Biochemist: The target is a serine/threonine protein kinase from Micromonospora, possibly just one domain of it, and the binder is a nanobody. Both are numbered sequentially, with no antibody scheme.

Target: MVDLPLASAFTVFDDQDSGCLSYGVEDAGRRWFVKKATSVQARLSLVRAAHFHTAVQHPAIIRPARVLDRPDGPVLVYPWHDGTVLNQATRHDSNRAALARFQQLPLPEVEAAVTTILDAHVAVTAAGYVALDLYDGCFLYDFDSRRLWLVDLDEYRPGPFTLDADRLPGSRR

Starting design: QVQLVESGGGLVQAEGSLRLSCLVSGDTSDTVALGWYRQAPGKQREFVARILSIGKIKYADSVRGRFTISKDNSKKTLYLQMGSLQPEDTAVYYCRLLDWDDYWGQGTQVTVSS

A model of the two together, with the target as the first chain:
Amino acid sequence: MVDLPLASAFTVFDDQDSGCLSYGVEDAGRRWFVKKATSVQARLSLVRAAHFHTAVQHPAIIRPARVLDRPDGPVLVYPWHDGTVLNQATRHDSNRAALARFQQLPLPEVEAAVTTILDAHVAVTAAGYVALDLYDGCFLYDFDSRRLWLVDLDEYRPGPFTLDADRLPGSRR
Amino acid sequence: QVQLVESGGGLVQAEGSLRLSCLVSGDTSDTVALGWYRQAPGKQREFVARILSIGKIKYADSVRGRFTISKDNSKKTLYLQMGSLQPEDTAVYYCRLLDWDDYWGQGTQVTVSS
Repeated sequence: MVDLPLASAFTVFDDQDSGCLSYGVEDAGRRWFVKKATSVQARLSLVRAAHFHTAVQHPAIIRPARVLDRPDGPVLVYPWHDGTVLNQATRHDSNRAALARFQQLPLPEVEAAVTTILDAHVAVTAAGYVALDLYDGCFLYDFDSRRLWLVDLDEYRPGPFTLDADRLPGSRR
Repeated sequence: QVQLVESGGGLVQAEGSLRLSCLVSGDTSDTVALGWYRQAPGKQREFVARILSIGKIKYADSVRGRFTISKDNSKKTLYLQMGSLQPEDTAVYYCRLLDWDDYWGQGTQVTVSS
């Protein structure tokens, strides 16, 4: 068993408003993406993500290599993948430039990436899960390898045939 | 099992200097980063400075050039040297340690009088 050397972290994604902290760490020449919660809401989301990854498997969906049980909730450890996020449709200029660059690729490469997204979502649906929005996942594109990955799938939920086990007694509306 | 104790706060005149200290005790072998945050009355807590265990440093734009973060591993102490202080720097300053968990100190008050 290899312990992750957090002291070697090369980056921190400090999103205090989301209630999650993420680190890029390197261990024995391999890089990892470590995601942990700092709030109760984020803790519940990471529990759901861990369950989602046991139920849904697709070559383009990055899965945790490890799920660590800690007193404050699970810590998800993913293999690190280089790339640029394409689908955060905000006023962030880097996302606009990345999407524009992607759209200028040769048509077969664009079609392969889009096919990968659609094919992955077929697998999600076949497992009985739905995204609340098609863009709930992040589309990470590596321009060097021409590969697309789906990451950050914390918001996918069991599908429309799931009973209201999550409803509170007062939520009759 | 990590404990953080800040010290060095106080009252200082504008353009003055202070050095904050944060004593770190407990198991620090998994430390990702040490940093300083501050919270002024009625405002949200904001980032001030952070140093990764590998030595990479980041500052908030509002303090760059005036504040210096450093650490002394032998004394297990994180420092914030604050220079050219202005009344807008008045806040409670918190030490933060990131590892598998997220640790905060109790805070130390810095008051800059005009």

How does the nanobody sit?

Structural biologist: Every structure and binding verdict here comes from computation, not experiment. In CDR1, Asp30 and Val32 rest on target Leu6, in a short helix. In CDR2, Leu52, Ser53 and Ile54 meet target Val12, Ala7 and Ser8, respectively. The binder's Tyr37, Arg50 and Arg96 converge on target Asp14. In CDR3, Leu98 lies against target Leu21, Trp100 fills a largely hydrophobic patch, and Asp101 pairs with target Arg70.

Biochemist: In round one, do p.Thr31Tyr, p.Arg96Ser and p.Trp100Met weaken or strengthen predicted binding?

Structural biologist: They weaken it, and no reliable pose emerges. Thr31 only grazes the target, but Arg96 makes a salt bridge with target Asp14, and Trp100 covers target Leu4, Leu6, Leu68, Arg70 and Val75. Serine lacks the charge and methionine the broad ring, so either loss could matter.

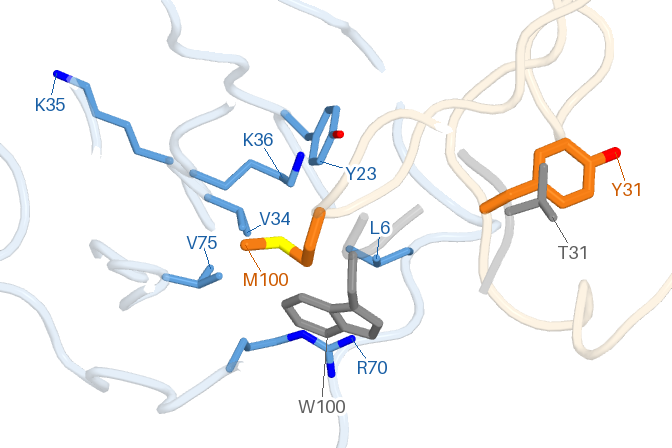
Close-up of p.Trp100Met and p.Thr31Tyr overlaid on the earlier pose, with old side chains gray, new ones orange and target residues, including Leu6, Arg70 and Val75, blue. The close-ups each come from a single predicted structure, whose polar contacts are dashed; the text follows the consensus of the predictions, so the two can differ.

Biochemist: Would a variant with p.Thr31Glu, p.Ser53Lys and p.Trp100Phe bind better or worse than the current lead, our starting design?

Structural biologist: Worse, by prediction, with its placement uncertain. Thr31 and Ser53 lie by target Ala7, which offers no partner for a charge, and phenylalanine could cover less of Trp100's patch. The effects cannot be separated.

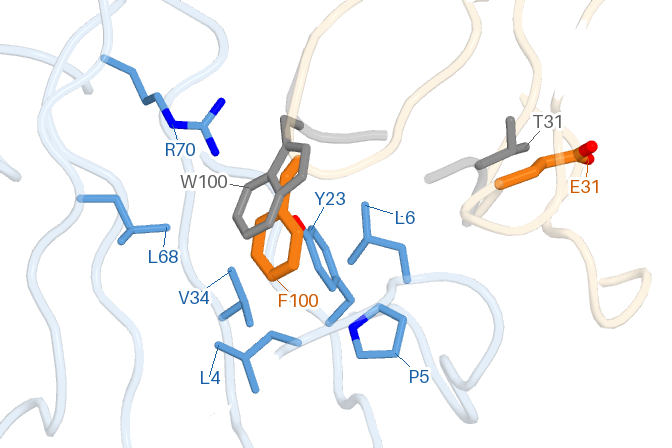
Close-up of p.Trp100Phe and p.Thr31Glu with target Leu4, Leu6, Leu68 and Arg70.

Biochemist: Which way do p.Arg50Phe, p.Leu98Gln and p.Asp101Gln shift predicted affinity?

Structural biologist: Downward, and the model cannot settle on a complex. Arg50 and Asp101 give up the charges that pair with target Asp14 and Arg70, while a polar amide replaces the leucine against target Leu21. Any of these might be costly.

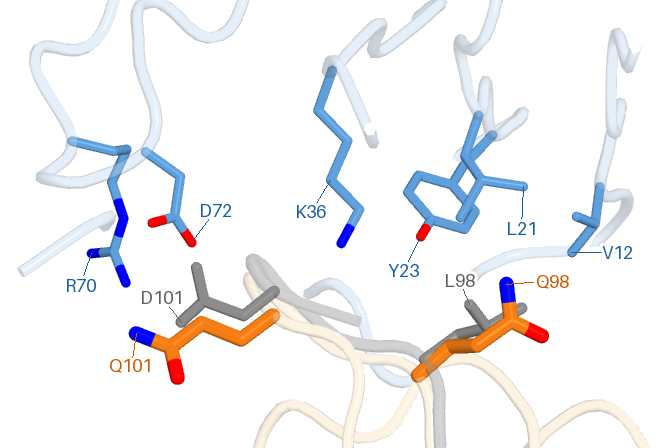
Close-up of p.Leu98Gln and p.Asp101Gln with target Leu21, Tyr23, Arg70 and Asp72.

Biochemist: Do p.Asp30Tyr and p.Val32Phe, both in CDR1, strengthen or weaken modelled binding?

Structural biologist: They weaken it, leaving no trustworthy pose. Asp30 touches target Leu6, and Val32 nestles among target Leu6, Ala9 and Tyr23. Aromatic rings may need more room than this corner has.

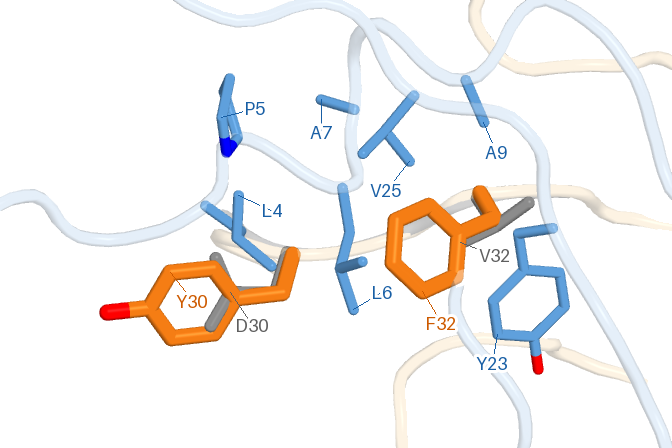
Close-up of p.Val32Phe and p.Asp30Tyr overlaid on the earlier pose, with target Leu6, Ala9 and Tyr23.

Biochemist: Would p.Asp30Glu with p.Arg50Glu bind better or worse?

Structural biologist: Worse is the prediction, again without a dependable pose. Reversing Arg50's charge would turn attraction to target Asp14 into repulsion. That is a plausible cause, though the longer side chain beside target Leu6 may contribute.

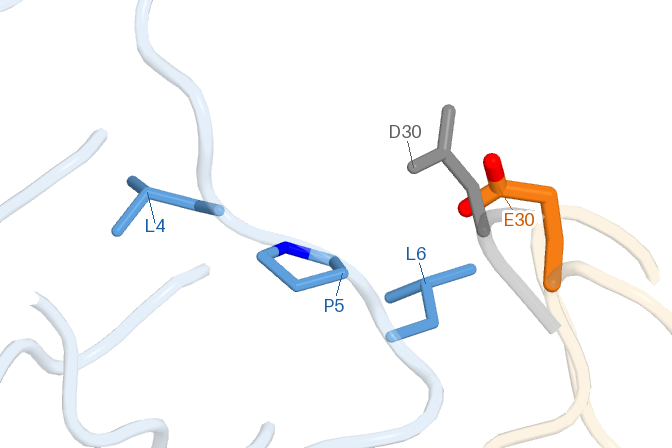
Close-up of p.Asp30Glu with target Leu4, Pro5 and Leu6.

Biochemist: In which direction does p.Ile54Leu, in CDR2, move expected affinity?

Structural biologist: Neither; it is likely about unchanged. Leucine rests on target Ser8 as isoleucine does, although binder Asp30 loses its contact with target Leu6. The site seems to accept either shape, and the current lead keeps Ile54.

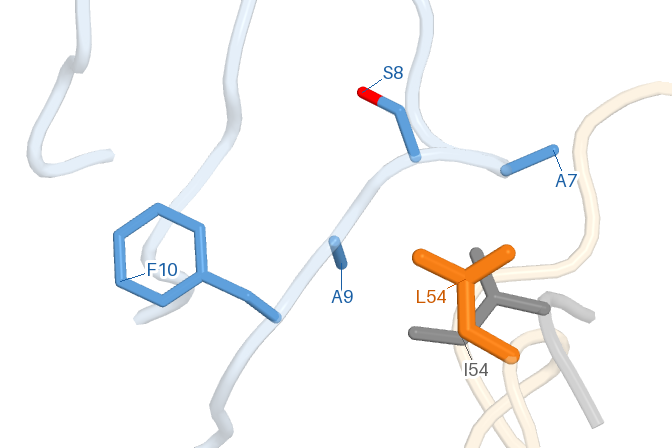
Close-up of p.Ile54Leu with target Ala7, Ser8, Ala9 and Phe10.

Biochemist: Does p.Val32Tyr alone weaken or strengthen computed binding?

Structural biologist: It weakens it, and the nanobody can no longer be placed with confidence. This round isolates position 32. I infer that the space among target Leu6, Ala9 and Tyr23 suits a compact valine and is too tight for a large ring.

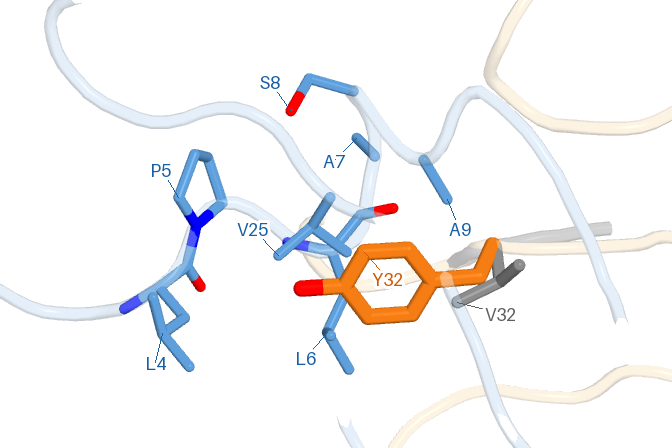
Close-up of p.Val32Tyr overlaid on the earlier pose, with target Leu4, Leu6 and Ala9.

Biochemist: Would p.Ser53Ile, p.Ile54Thr and p.Asp99Ser together bind better or worse than the current lead?

Structural biologist: Worse, in the model, with no clear docking. The edits add bulk against target Ala7, trim the hydrophobic side chain on target Ser8, and alter a CDR3 residue with a backbone hydrogen bond to target Tyr23. These contacts do not single out a cause.

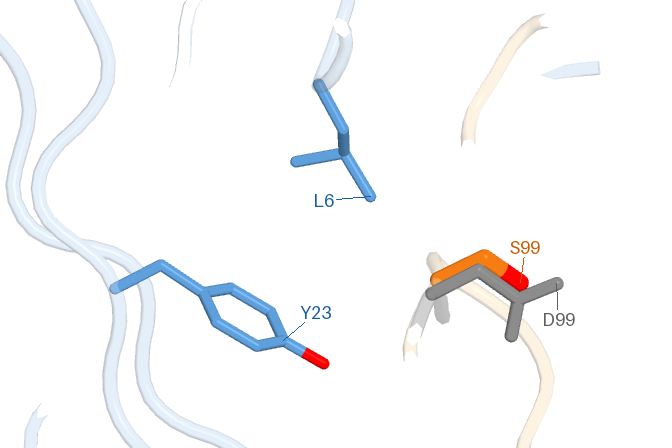
Close-up of p.Asp99Ser with target Leu6 and Tyr23.

Biochemist: Where do p.Val32Tyr, p.Leu52Arg and p.Asp101Asn send predicted affinity?

Structural biologist: Down, with the pose unresolved. Arginine puts a charge where Leu52 meets target Val12, and asparagine cannot keep Asp101's salt bridge to target Arg70. But Tyr32 is unfavorable by itself, so we learn little about its companions.

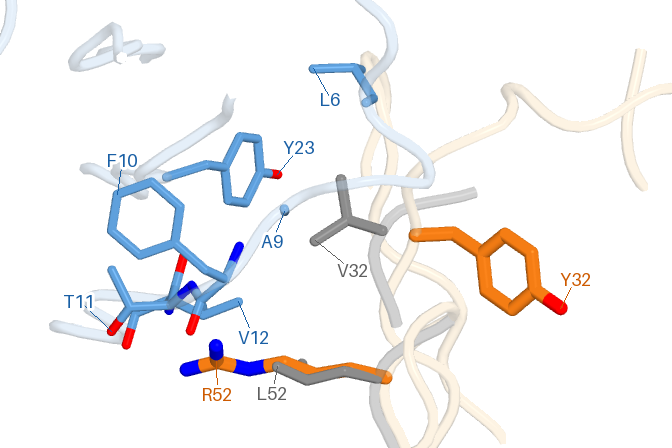
Close-up of p.Leu52Arg and p.Val32Tyr overlaid on the earlier pose, with target Leu6, Phe10, Val12 and Tyr23.

Biochemist: Does p.Leu98Ile, in CDR3, strengthen or weaken modelled binding?

Structural biologist: It strengthens it, and this variant becomes the current lead. Isoleucine keeps leucine's contact with target Leu21, and the gains appear elsewhere. Binder Leu52 now reaches target Phe10, while Trp100 and Asp101 form backbone hydrogen bonds to target Lys36. Branching nearer the backbone may reseat the loop while keeping the contact hydrophobic.

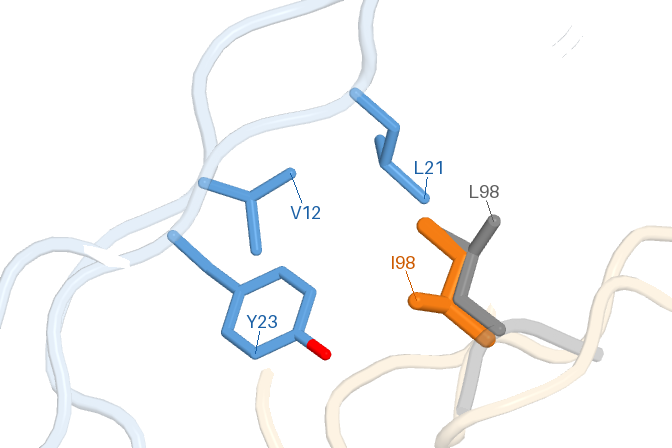
Close-up of p.Leu98Ile with target Val12, Leu21 and Tyr23.

Biochemist: Would adding p.Val32Ile and p.Trp100Tyr make it bind better or worse?

Structural biologist: Far worse, by prediction, and no convincing pose remains. In the current lead, Trp100 spreads over target Val2, Leu4, Leu6 and Val75, where tyrosine would offer a smaller ring and a polar tip. Isoleucine may also crowd Val32's niche beside target Ala9. Either could be responsible.

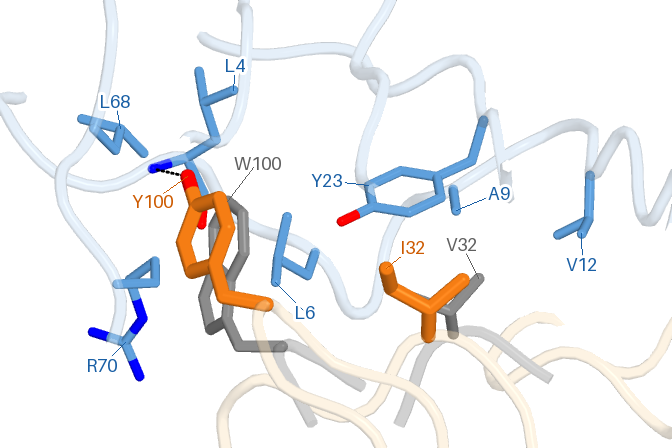
Close-up of p.Trp100Tyr and p.Val32Ile with target Leu4, Leu6, Ala9 and Tyr23.

Biochemist: Which way do p.Thr31Val and p.Asp99Thr shift expected affinity?

Structural biologist: Upward, and both join the current lead. Val31 brushes target Leu6 and Ala7, just as threonine does. Asp99 by now only skims target Leu6, Tyr23 and Lys36, whereas Thr99 makes a backbone hydrogen bond to that lysine. Shedding a poorly engaged charge may help, but neither edit appears alone to earn the credit.

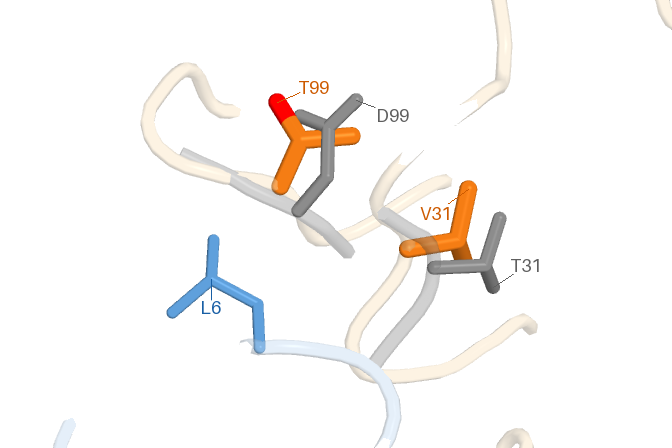
Close-up of p.Asp99Thr and p.Thr31Val with target Leu6.

Biochemist: Do p.Asp30Pro, p.Val32Met and p.Ser53Trp weaken or strengthen predicted binding?

Structural biologist: They weaken it greatly, and the binding mode becomes uncertain. Asp30 now hydrogen-bonds to the backbone of target Leu6, which proline's side chain cannot do. Methionine and tryptophan also add bulk where small residues meet target Ala9 and Ala7. All are plausible liabilities.

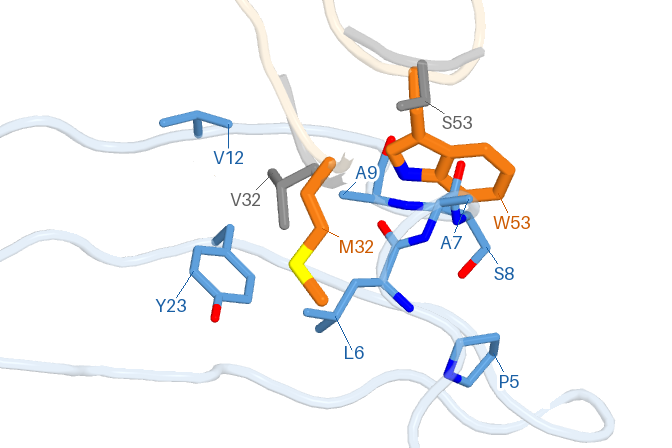
Close-up of p.Ser53Trp and p.Val32Met overlaid on the earlier pose, with target Leu6, Ala7, Ala9 and Tyr23.

Biochemist: Would p.Thr28Ile, p.Asp30Asn and p.Ile98Phe bind better or worse than the current lead?

Structural biologist: Far better, in the prediction, and all three carry forward. Position 28 has no stable target contact before or after. Asn30 extends aspartate's hydrogen bonding from the backbone of target Leu6 to that of Leu4 and Ala7, and also lies against target Pro5. Its amide can both donate and accept hydrogen bonds, which should suit exposed backbone. Phe98 keeps target Leu21 and adds Val12 and Tyr23, spanning more of the strands.

Elsewhere, binder Thr99 gains a backbone hydrogen bond to target Tyr23, while Lys56 and Trp100 lose their hydrogen bonds to target Phe10 and Lys36. Binder Asp102 replaces Asp101 near the like charge of target Asp72. Positions 30 and 98 look like the contributors, but their shares are unknown.

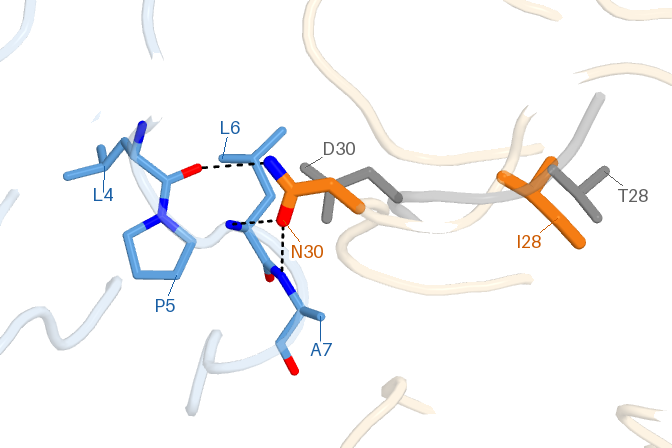
Close-up of p.Asp30Asn and p.Thr28Ile with target Leu4, Pro5, Leu6 and Ala7.

Biochemist: In which direction does p.Asn30Ile move computed affinity?

Structural biologist: Sharply downward, with no credible pose, so Asn30 stays. Isoleucine is similar in size, but its side chain cannot hydrogen-bond to the backbone of target Leu4, Leu6 and Ala7. Despite the hydrophobic neighbors, this spot seems to need a polar group of the right reach.

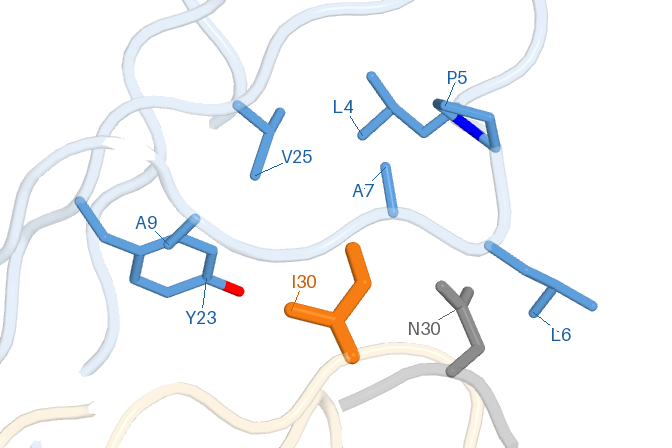
Close-up of p.Asn30Ile with target Leu4, Pro5, Leu6 and Ala7.

Biochemist: Which design comes out best overall?

Structural biologist: The one carrying p.Thr28Ile, p.Asp30Asn, p.Thr31Val, p.Leu98Phe and p.Asp99Thr relative to the start. It is predicted to bind far better than the starting design, with a confidently modelled interface.

Final design: QVQLVESGGGLVQAEGSLRLSCLVSGDISNVVALGWYRQAPGKQREFVARILSIGKIKYADSVRGRFTISKDNSKKTLYLQMGSLQPEDTAVYYCRLFTWDDYWGQGTQVTVSS

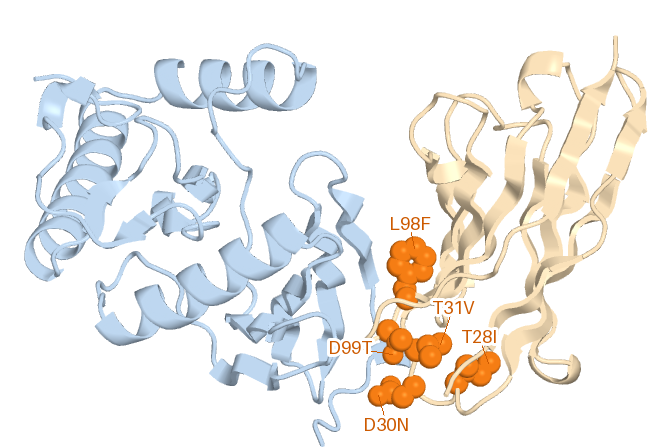
The whole final complex, with the target pale blue, the binder pale orange and side chains that differ from the start as orange spheres.

Biochemist: So what does this target want from a binder?

Structural biologist: The predictions favor a short, neutral amide at binder position 30 for the target backbone around Leu6, and a compact valine at 32. They favor a hydrophobic residue at 98, with phenylalanine covering target Val12, Leu21 and Tyr23 in the best design, and tryptophan at 100 for the patch around target Leu4, Leu6 and Val75. Small, uncharged Val31 and Thr99 accompany these, and position 54 takes isoleucine or leucine.

Binder Tyr37 and Arg96 hold target Asp14, and Asp101 pairs with target Arg70, while Arg50 ends up against target Val12. Variants that remove those charges, replace Trp100 or enlarge Ser53 all fare worse in the models, though always alongside other edits, so those cautions are tentative. The clearest things to avoid, each shown by a single edit, are a bulky tyrosine at 32 and trading the amide at 30 for a hydrophobic isoleucine.